# Changes to a minibinder strand and helix against an acyl-CoA thioester hydrolase

The surface covered here belongs to the acyl-CoA thioester hydrolase from Spirochaetia, one of the enzymes that cut the thioester bond of acyl-CoA molecules. Its centre is a strand whose backbone is open to pairing. Around it lie an oily patch formed by neighbouring strands and a loop, a helix carrying a histidine, and a rim rich in polar and charged groups. The binder is a minibinder of 69 residues that lays its first strand along the open strand and its first helix across the oily patch.

Every judgement about binding below is inferred from predicted structures; nothing has been measured.

Target sequence: MAVLKNRPERALPEGLGKSESRGVFLCTLPVLWCDLDANGHLNNGRYQSYLDEARMQAFDHAGLGVATMRANNQGPVIYEATLRYRSPVEHPESLTILTWLDSTNRSRGNVKQEMYRASDQCLVCEASFKGIFMDFNRGRPINFPERFLDAFGLP

Starting binder sequence: MSERTETRRVTVIAPPDEADEALERAIRILRRLFRARGLRVVIKIESPERNEDYVAIHLLITVRPRRRR

Here is the predicted structure of the unmutated complex.
């Protein structure tokens, strides 16, 4: 067994650790050769691309896909991103990404994500993205739609 | 026996032609995550939603209630 299996297998994603039903989205994305650094590891700056794709797939299902946001000239503006890198990622590999909405307050939201290697289910990254949902026509924040909040299991 | 039932909802999103593999993979990782915490779970697969771009498979995860002592 490799060193990558030293992580506690008992750790649950924050969204899965609660006793109440919460919406968590799960997708799996292949790692691309072009995203590796010279040491054969996924470049730290490239993790965000996988997280962004997974988050947009969840948003699309929840009624705020790119086409909808473009048609309404609205969208999230991220003002804070936190990534914690736990283990390296090599190729070939796929990444299983969990996405959930930790909290909302009117137009503000905190999306959390966890990234696992599909091969051994090792946690490789934890992420948080704080943003404001904007109406670009009016230049001001707007509330998240009810369907969006329902899909993520928020009141 | 505890009367409280704990549930979690997970939606698996995958390309339509990879839905079966994505579902099997998702169940494997979810069972591993809960088993690592010593939790017993039942995973119910609910009706999927799909369009030309993706399938969304809804999983209802029920954590077994503890017996009241």
């Amino acid at each position: 067994m490799a060193v990558l299996k030293n992580r506690p297998e008992r750790a649950l994603p924050e969204g899965l650790g609660k006793s109440e039903s919460r919406g968590v989205f799960l997708c799996t994305l292949p790692v691309l050769w072009c995203d590796l650094d010279a040491n054969g590891h996924l470049n730290n700056g490239r993790y965000q691309s996988y997280l962004d794709e997974a988050r947009m797939q969840a948003f699309d299902h929840a009624g705020l896909g790119v086409a909808t946001m473009r048609a309404n000239n609205q969208g999230p503006v991220i003002y804070e991103a936190t990534l914690r890198y736990r283990s390296p990622v090599e190729h070939p590999e796929s990444l299983t990404i969990l996405t959930w909405l930790d909290s909302t307050n009117r137009s503000r939201g905190n999306v959390k994500q966890e990234m696992y290697r599909a091969s051994d289910q090792c946690l490789v990254c934890e992420a948080s993205f704080k943003g404001i949902f904007m109406d670009f026509n009016r230049g001001r924040p707007i509330n998240f739609p009810e369907r969006f909040l329902d899909a993520f299991g928020l009141p | 026996m505890s009367e409280r039932t704990e549930t979690r909802r997970v939606t698996v999103i995958a390309p339509p032609d990879e839905a079966d593999e994505a579902l099997e993979r998702a169940i494997r990782i979810l069972r591993r995550l809960f088993r690592a915490r010593g939790l017993r779970v039942v995973i119910k697969i609910e009706s999927p939603e799909r369009n030309e771009d993706y399938v969304a498979i809804h999983l209802l995860i029920t954590v077994r209630p503890r017996r009241r002592r």

In the starting design, the backbones of binder residues Arg9, Thr11 and Ile13 hydrogen-bond with those of target residues Val24 and Leu26. Binder Arg8 uses its side chain to hydrogen-bond to the backbone of target Leu16 and Lys18. From the binder's helix, Ala26, Ile29, Leu30, Leu33 and Phe34 cover target residues Leu12, Pro13, Leu16, Leu26, Thr96, Tyr116 and Gln121. At the far side, binder Glu49 hydrogen-bonds to target His61, which also touches binder Tyr54 and Ala56.

## Isoleucine 13 to tyrosine, alanine 36 to leucine

This mutant joins a change in the first strand, isoleucine 13 to tyrosine, with one in the helix, alanine 36 to leucine. It is a far poorer predicted binder than the starting design, which remains the best design so far. Ile13 lies against target Phe25 and Gln57, while Ala36 touches target Arg10. With both replaced, the model finds no reliable placement for the binder. Tyrosine is larger than isoleucine and carries a polar hydroxyl, which may suit the space beside Phe25 poorly, but the pair does not show which change does the harm.

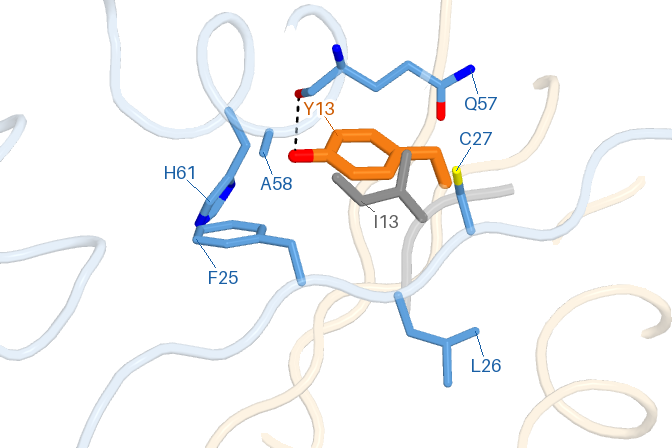
Isoleucine 13 to tyrosine, with the old side chain in gray, the new one in orange and target residues, including Phe25, Gln57 and His61, in blue. Each close-up shows one of several predicted models, with close polar atoms joined by dashes; the text follows the consensus of the predictions, so the two can differ.

## Arginine 9 to glutamine, phenylalanine 34 to threonine

Here arginine 9 in the strand becomes glutamine and phenylalanine 34 in the helix becomes threonine. Together they are predicted to weaken binding, and the starting design stays in place. Residue 9 keeps its backbone pairing with target Val24 and adds Arg22. Phe34 covers target Leu12 and Leu16; Thr34 reaches only Leu12, and the whole binder shifts. Loss of a large aromatic side chain from an oily patch is a likely contributor, though neither change is tested alone here.

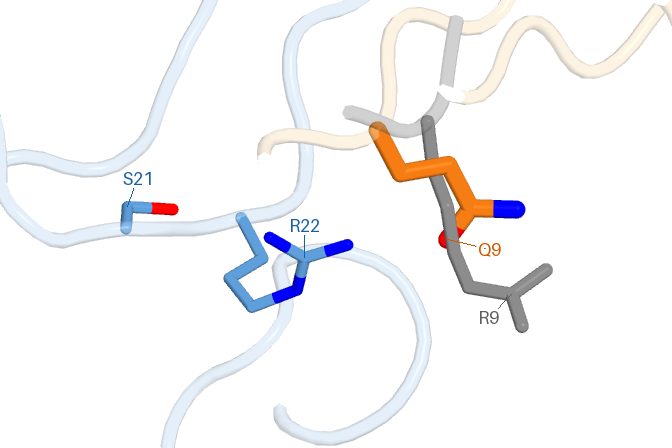
Arginine 9 to glutamine, beside target residues Ser21 and Arg22.

## Threonine 11 to tryptophan, arginine 37 to aspartate

The next mutant pairs threonine 11 to tryptophan, mid-strand, with arginine 37 to aspartate, near the end of the helix. Computed binding goes down sharply, so neither change is kept. Thr11 touches target Phe25 while its backbone bonds with Val24 and Leu26, and Arg37 lies over target Arg10 and Leu12. The mutant has no dependable predicted placement. Tryptophan is much larger than threonine and may not fit beside Phe25, but the aspartate could equally be to blame.

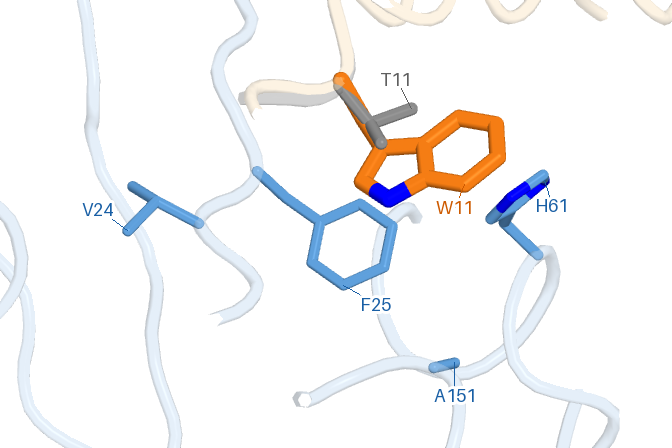
Threonine 11 to tryptophan, laid onto the earlier design's pose, near target residues Val24, Phe25 and His61.

## Arginine 28 to glutamine, alanine 36 to tyrosine

Both changes in this mutant sit in the helix: arginine 28 to glutamine and alanine 36 to tyrosine. It is expected to be a much weaker binder than the starting design, which is retained. Arg28 has no steady contact with the target, and Ala36 has only its touch on target Arg10. Once both are changed, the predicted position of the binder can no longer be trusted. Contacts this modest do not explain so large a loss, and the two changes cannot be separated.

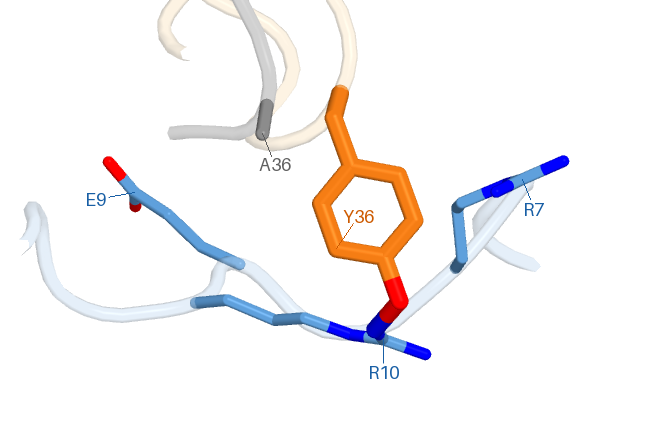
Alanine 36 to tyrosine, near target residues Arg7, Glu9 and Arg10.

## Arginine 37 to glutamine

Arginine 37 to glutamine is a single change on the helix, facing target Arg10 and Leu12. It makes a far poorer predicted binder, and the starting design is again kept. The arginine lies along both target residues; with glutamine, the model gives no trustworthy placement from which to read contacts. Glutamine is shorter and uncharged, yet it is still a polar side chain of fair length, and the contacts do not explain why the cost is so great.

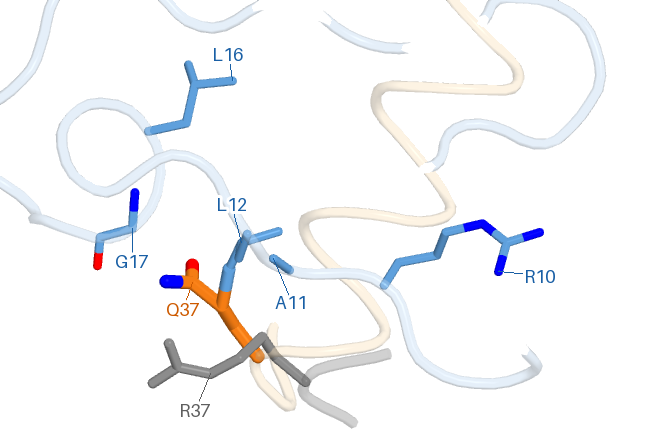
Arginine 37 to glutamine, near target residues Arg10, Leu12 and Leu16.

## Arginine 37 to methionine

At the same helix position, arginine 37 to methionine leaves computed binding about level with the starting design, so it is not carried forward. The methionine still covers target Leu12 and exchanges Arg10 for Ala11. Its flexible, oily side chain can plausibly cover Leu12 as the long carbon chain of arginine does, which suggests that a positive charge is not essential here.

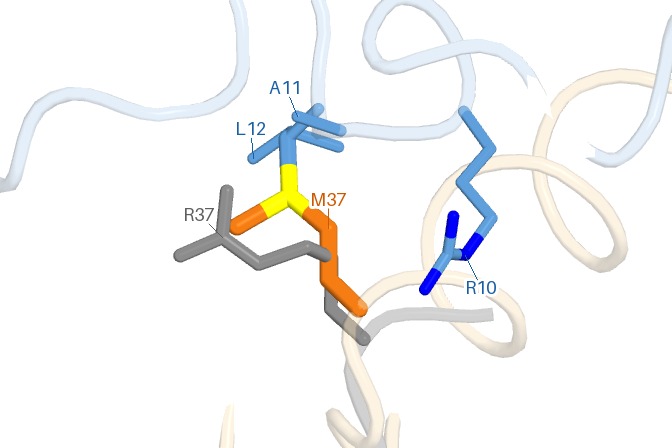
Arginine 37 to methionine, beside target residues Arg10, Ala11 and Leu12.

## Isoleucine 13 to leucine

Isoleucine 13 to leucine is a single change in the first strand, where the side chain meets target Phe25 and Gln57. The mutant is a better predicted binder than the starting design and becomes the best design so far, so Leu13 is carried forward. Leucine keeps both of those contacts and the backbone bond with target Leu26, and it also reaches His61. The two side chains are equally oily and equal in size, so the gain probably comes from leucine's different shape, which lets it touch one more residue.

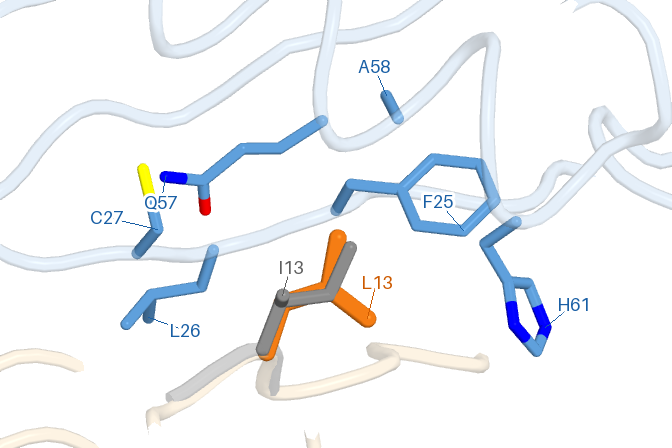
Isoleucine 13 to leucine, near target residues Phe25, Gln57 and His61.

## Tyrosine 54 to tryptophan

Tyrosine 54 to tryptophan alters a binder strand residue that lies against target His61 and hydrogen-bonds to it. Predicted binding is essentially unchanged, and the best design so far keeps its tyrosine. Tryptophan gives up the hydrogen bond but stays against His61 and adds contact with target Gln57. The wider aromatic surface may offset the lost bond.

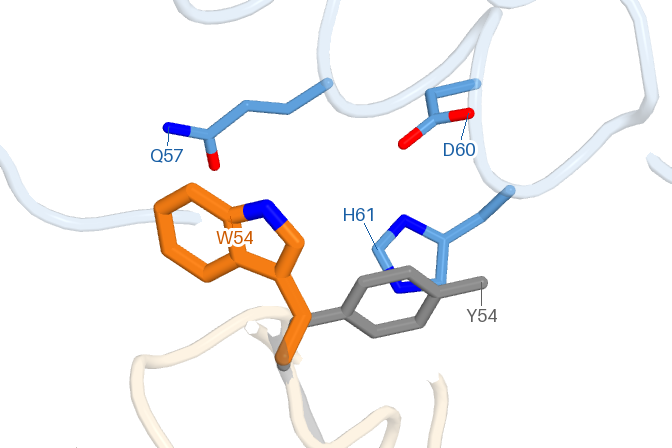
Tyrosine 54 to tryptophan, beside target residues Gln57, Asp60 and His61.

## Arginine 8 to proline, arginine 25 to leucine

This mutant changes arginine 8 to proline at the start of the strand's contact with the target, and arginine 25 to leucine in the helix. Binding is predicted to weaken greatly, and both changes are dropped. Pro8 keeps contact with target Leu16 but loses Lys18 and the side-chain hydrogen bonds to the backbone of both. Leu25 still touches target Thr28 and Ala118, as Arg25 does, and neighbouring Arg9 gains a hydrogen bond to the backbone of Asp150. Proline lacks the backbone hydrogen that strands use for pairing, so it may disturb this one, although the leucine cannot be cleared.

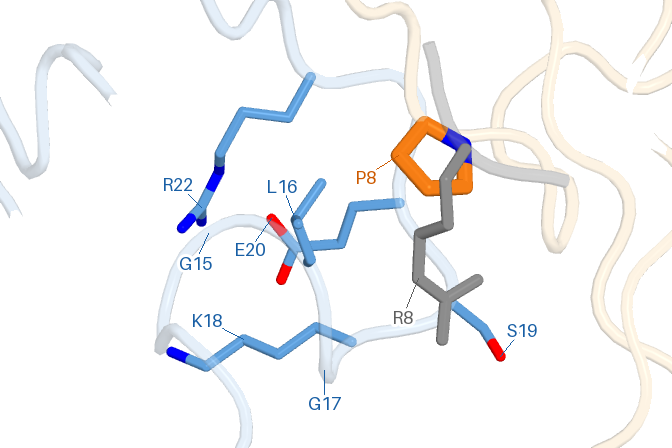
Arginine 8 to proline, near target residues Leu16, Lys18 and Arg22.

## Isoleucine 29 to leucine, aspartate 53 to asparagine

Two changes come together here: isoleucine 29 to leucine, on the helix face that covers the oily patch, and aspartate 53 to asparagine, in a loop. Computed binding goes up, and both are carried into the new best design so far. Leu29 keeps the contacts with target Thr96, Tyr116 and Gln121 and adds Leu98, an oily partner for an oily side chain. Residue 53 has no steady contact before or after. The contacts therefore point to Leu29 as the likelier source of the gain, without proving it.

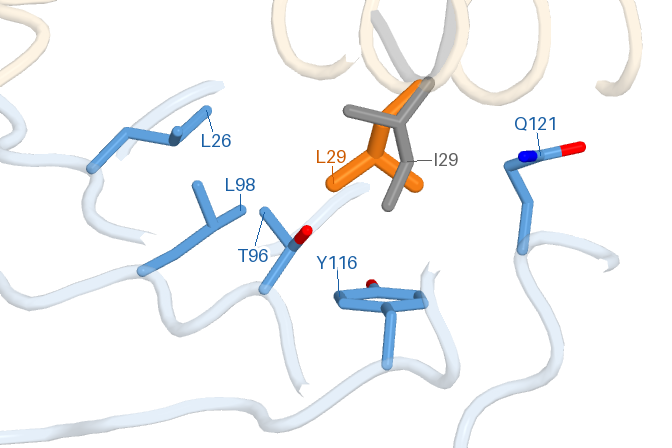
Isoleucine 29 to leucine, near target residues Thr96, Leu98, Tyr116 and Gln121.

## Glutamate 6 to glutamine, arginine 37 to lysine

The changes are glutamate 6 to glutamine, early in the first strand, and arginine 37 to lysine in the helix. The mutant is predicted to bind about as well as the best design so far, which is left as it is. Glu6 touches target Ser19, a contact that Gln6 does not hold. Lys37 stays on target Leu12, as Arg37 does, with its positive charge preserved. The lost touch on Ser19 seems to matter little in this pairing.

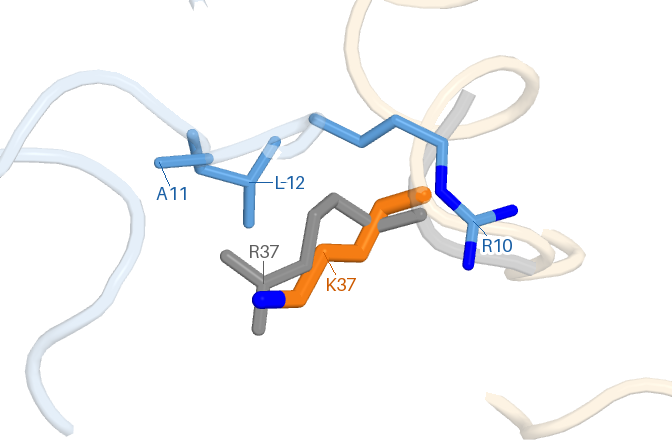
Arginine 37 to lysine, beside target residues Arg10, Ala11 and Leu12.

## Threonine 11 to alanine, alanine 56 to glycine

Both changes here trim a strand residue: threonine 11 to alanine and alanine 56 to glycine. The result is expected to be a weaker binder, and the best design so far stands. Ala11 retains the backbone bonds with target Val24 and Leu26 and the contact with Phe25, while residue 56 only grazes His61 in either form. The listed contacts thus do not explain the loss. Glycine makes a backbone more flexible, which may loosen its strand, but the two changes are not separated.

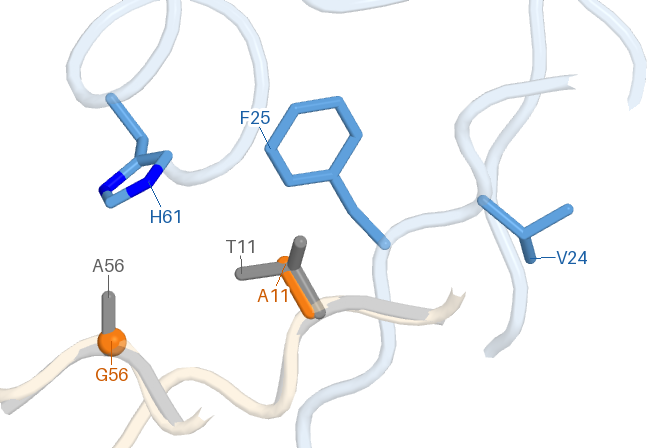
Threonine 11 to alanine and alanine 56 to glycine, near target residues Val24, Phe25 and His61.

## Arginine 8 to valine

Arginine 8 to valine is a single change at the strand position that hydrogen-bonds through its side chain to the backbone of target Leu16 and Lys18. Computed binding hardly moves, and the arginine is retained. Val8 loses those bonds and the contact with Lys18 but still lies on Leu16. Elsewhere, the backbone of Arg9 gains a bond with target Arg22, and Phe34 and Arg37 both reach Pro13. These new contacts may make up for what the arginine gave.

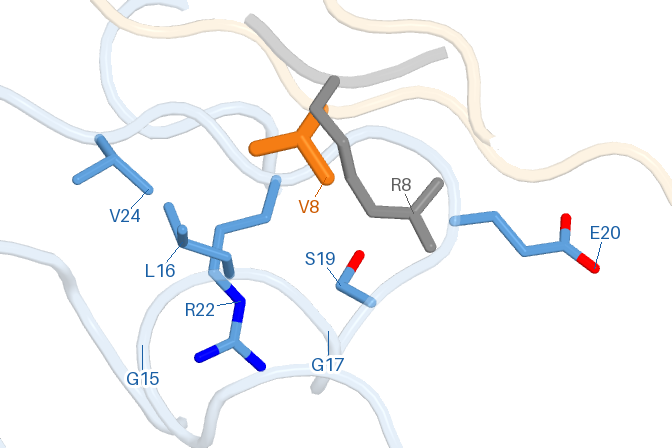
Arginine 8 to valine, near target residues Leu16, Ser19, Arg22 and Val24.

## Alanine 36 to arginine, leucine 39 to tyrosine

Alanine 36 to arginine, in the helix, is combined with leucine 39 to tyrosine, in the binder's second strand. This mutant is predicted to strengthen binding and becomes the best design so far, with both changes carried forward. Yet the contacts change little: residue 36 makes only light contact with target Glu9 and Arg10 before and after, residue 39 does the same with Leu12, and Arg28 loses its contact with Gln121. Nothing here accounts for the gain, and it cannot be assigned to either change.

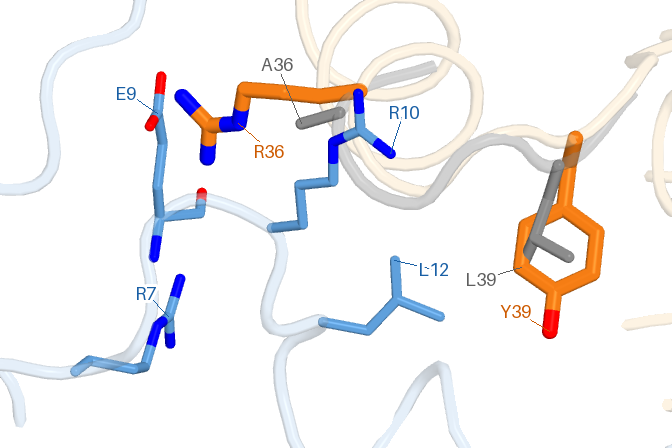
Alanine 36 to arginine and leucine 39 to tyrosine, near target residues Glu9, Arg10 and Leu12.

## Arginine 37 to alanine

Arginine 37 to alanine cuts the helix side chain over target Arg10 and Leu12 down to a single carbon. The mutant matches the best design so far in predicted binding, and Arg37 stays. Ala37 still touches Leu12 but not Arg10. Meanwhile, binder Arg28 contacts target Gln121 and Tyr39 settles more firmly on Leu12, which may compensate for the missing bulk.

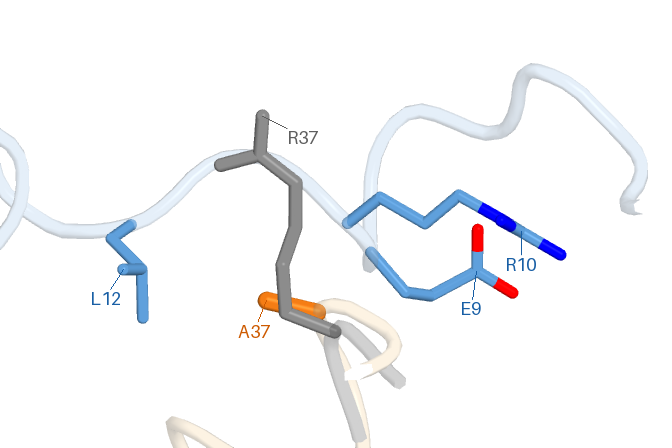
Arginine 37 to alanine, near target residues Glu9, Arg10 and Leu12.

## Threonine 11 to valine, arginine 32 to phenylalanine

This mutant carries threonine 11 to valine in the strand and arginine 32 to phenylalanine in the helix. No clear shift in predicted binding follows, so neither is adopted. Val11 keeps every contact of Thr11, with target Val24, Phe25 and Leu26, and Phe32 stays on Gln121 as Arg32 does. At the edge, Arg8 trades Lys18 for Ser19, and Glu6 comes close to target Glu20, where like charges should repel. Valine is nearly the same size as threonine, which fits the unchanged contacts.

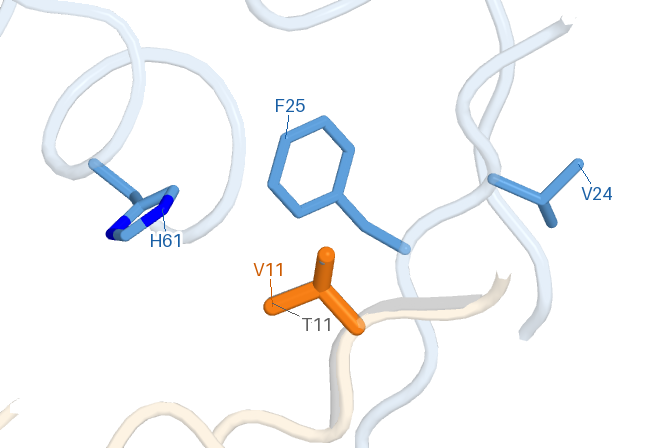
Threonine 11 to valine, near target residues Val24, Phe25 and His61.

## Arginine 28 to tryptophan, arginine 36 to glutamate

Two helix arginines change together, arginine 28 to tryptophan and arginine 36 to glutamate. The mutant is a poorer predicted binder, and the best design so far keeps both arginines. Trp28 makes fuller contact with target Gln121, but Glu36 loses the light touches on Glu9 and Arg10. Other contacts go too: Val10 leaves target Val24, and Arg25 leaves Thr28 and its hydrogen bond to Ser94. These scattered losses probably outweigh the gain at Gln121, whichever change causes them.

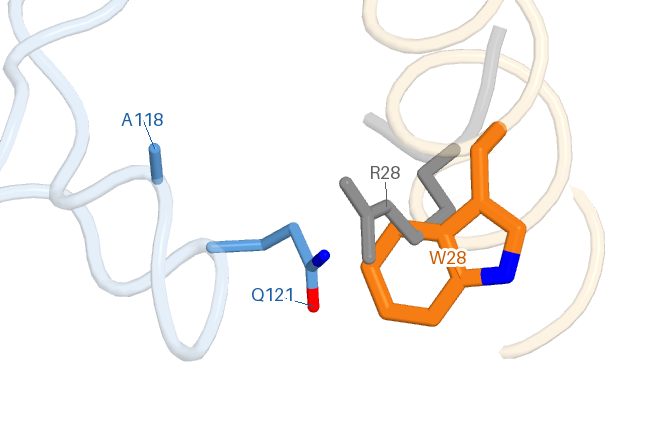
Arginine 28 to tryptophan, beside target residues Ala118 and Gln121.

## Arginine 9 to proline

Arginine 9 to proline is a single change in the strand, where the backbone of residue 9 pairs with that of target Val24. It is predicted to weaken binding and is not kept. Pro9 only grazes Ser21, Arg22 and Val24, and the backbone bond is gone. Because proline has no backbone hydrogen to offer, it is a poor fit for a position that works through its backbone.

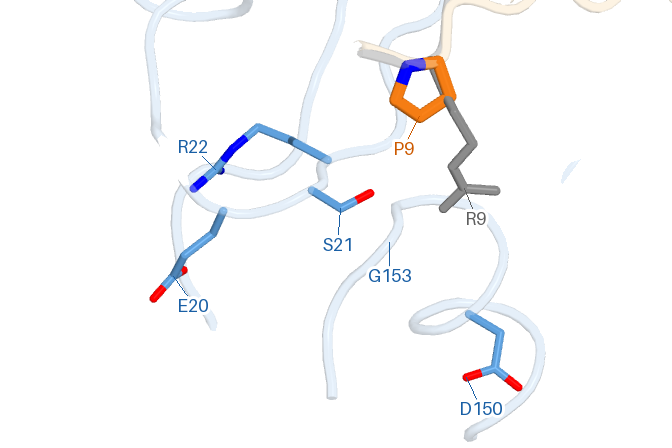
Arginine 9 to proline, near target residues Ser21, Arg22 and Asp150.

## The final design

The best design overall carries leucine 13, leucine 29, asparagine 53, arginine 36 and tyrosine 39, and it is a far better predicted binder than the starting design.

Final binder sequence: MSERTETRRVTVLAPPDEADEALERAIRLLRRLFRRRGYRVVIKIESPERNENYVAIHLLITVRPRRRR

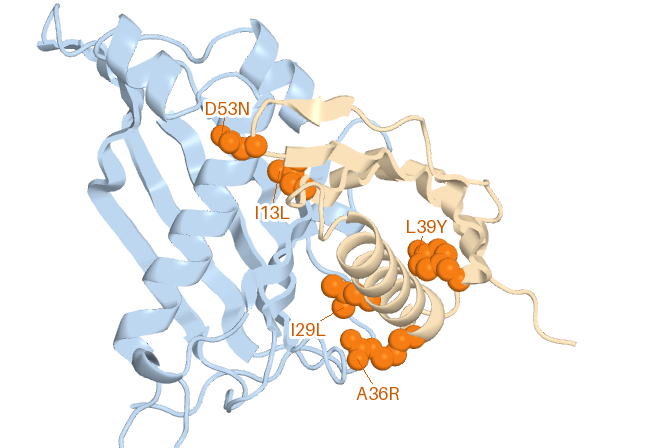
The whole final complex, with the target in pale blue, the binder in pale orange and the side chains that differ from the start as orange spheres.

## What this target wants from a binder

The predictions favor a strand that pairs cleanly with target Val24 and Leu26 through binder positions 9, 11 and 13. Proline is best avoided at position 9, where it fails alone, and is doubtful at 8, where it was tried only with another change. Position 13 favors leucine, which reaches Phe25, Gln57 and His61. Position 11 appears to accept valine; tryptophan and alanine both appear in weaker mutants, but never alone.

On the helix, the predictions favor oily side chains over the patch around Leu12, Leu26, Leu98 and Tyr116. Leucine at 29 is the likely gain there, and phenylalanine at 34 looks worth keeping, though its replacement was tested only in a pair.

The rim is harder to read. Position 37 tolerates methionine and alanine, and lysine in a pair, but glutamine is predicted to cost a great deal for no visible reason. Arginine at 36 came in with a gain and tyrosine at 39, while leucine, tyrosine and glutamate at 36 all sat in weaker pairs. Arginine 8 can become valine without predicted loss, so its side-chain hydrogen bonds seem helpful but not essential. Near His61, either tyrosine or tryptophan serves at position 54.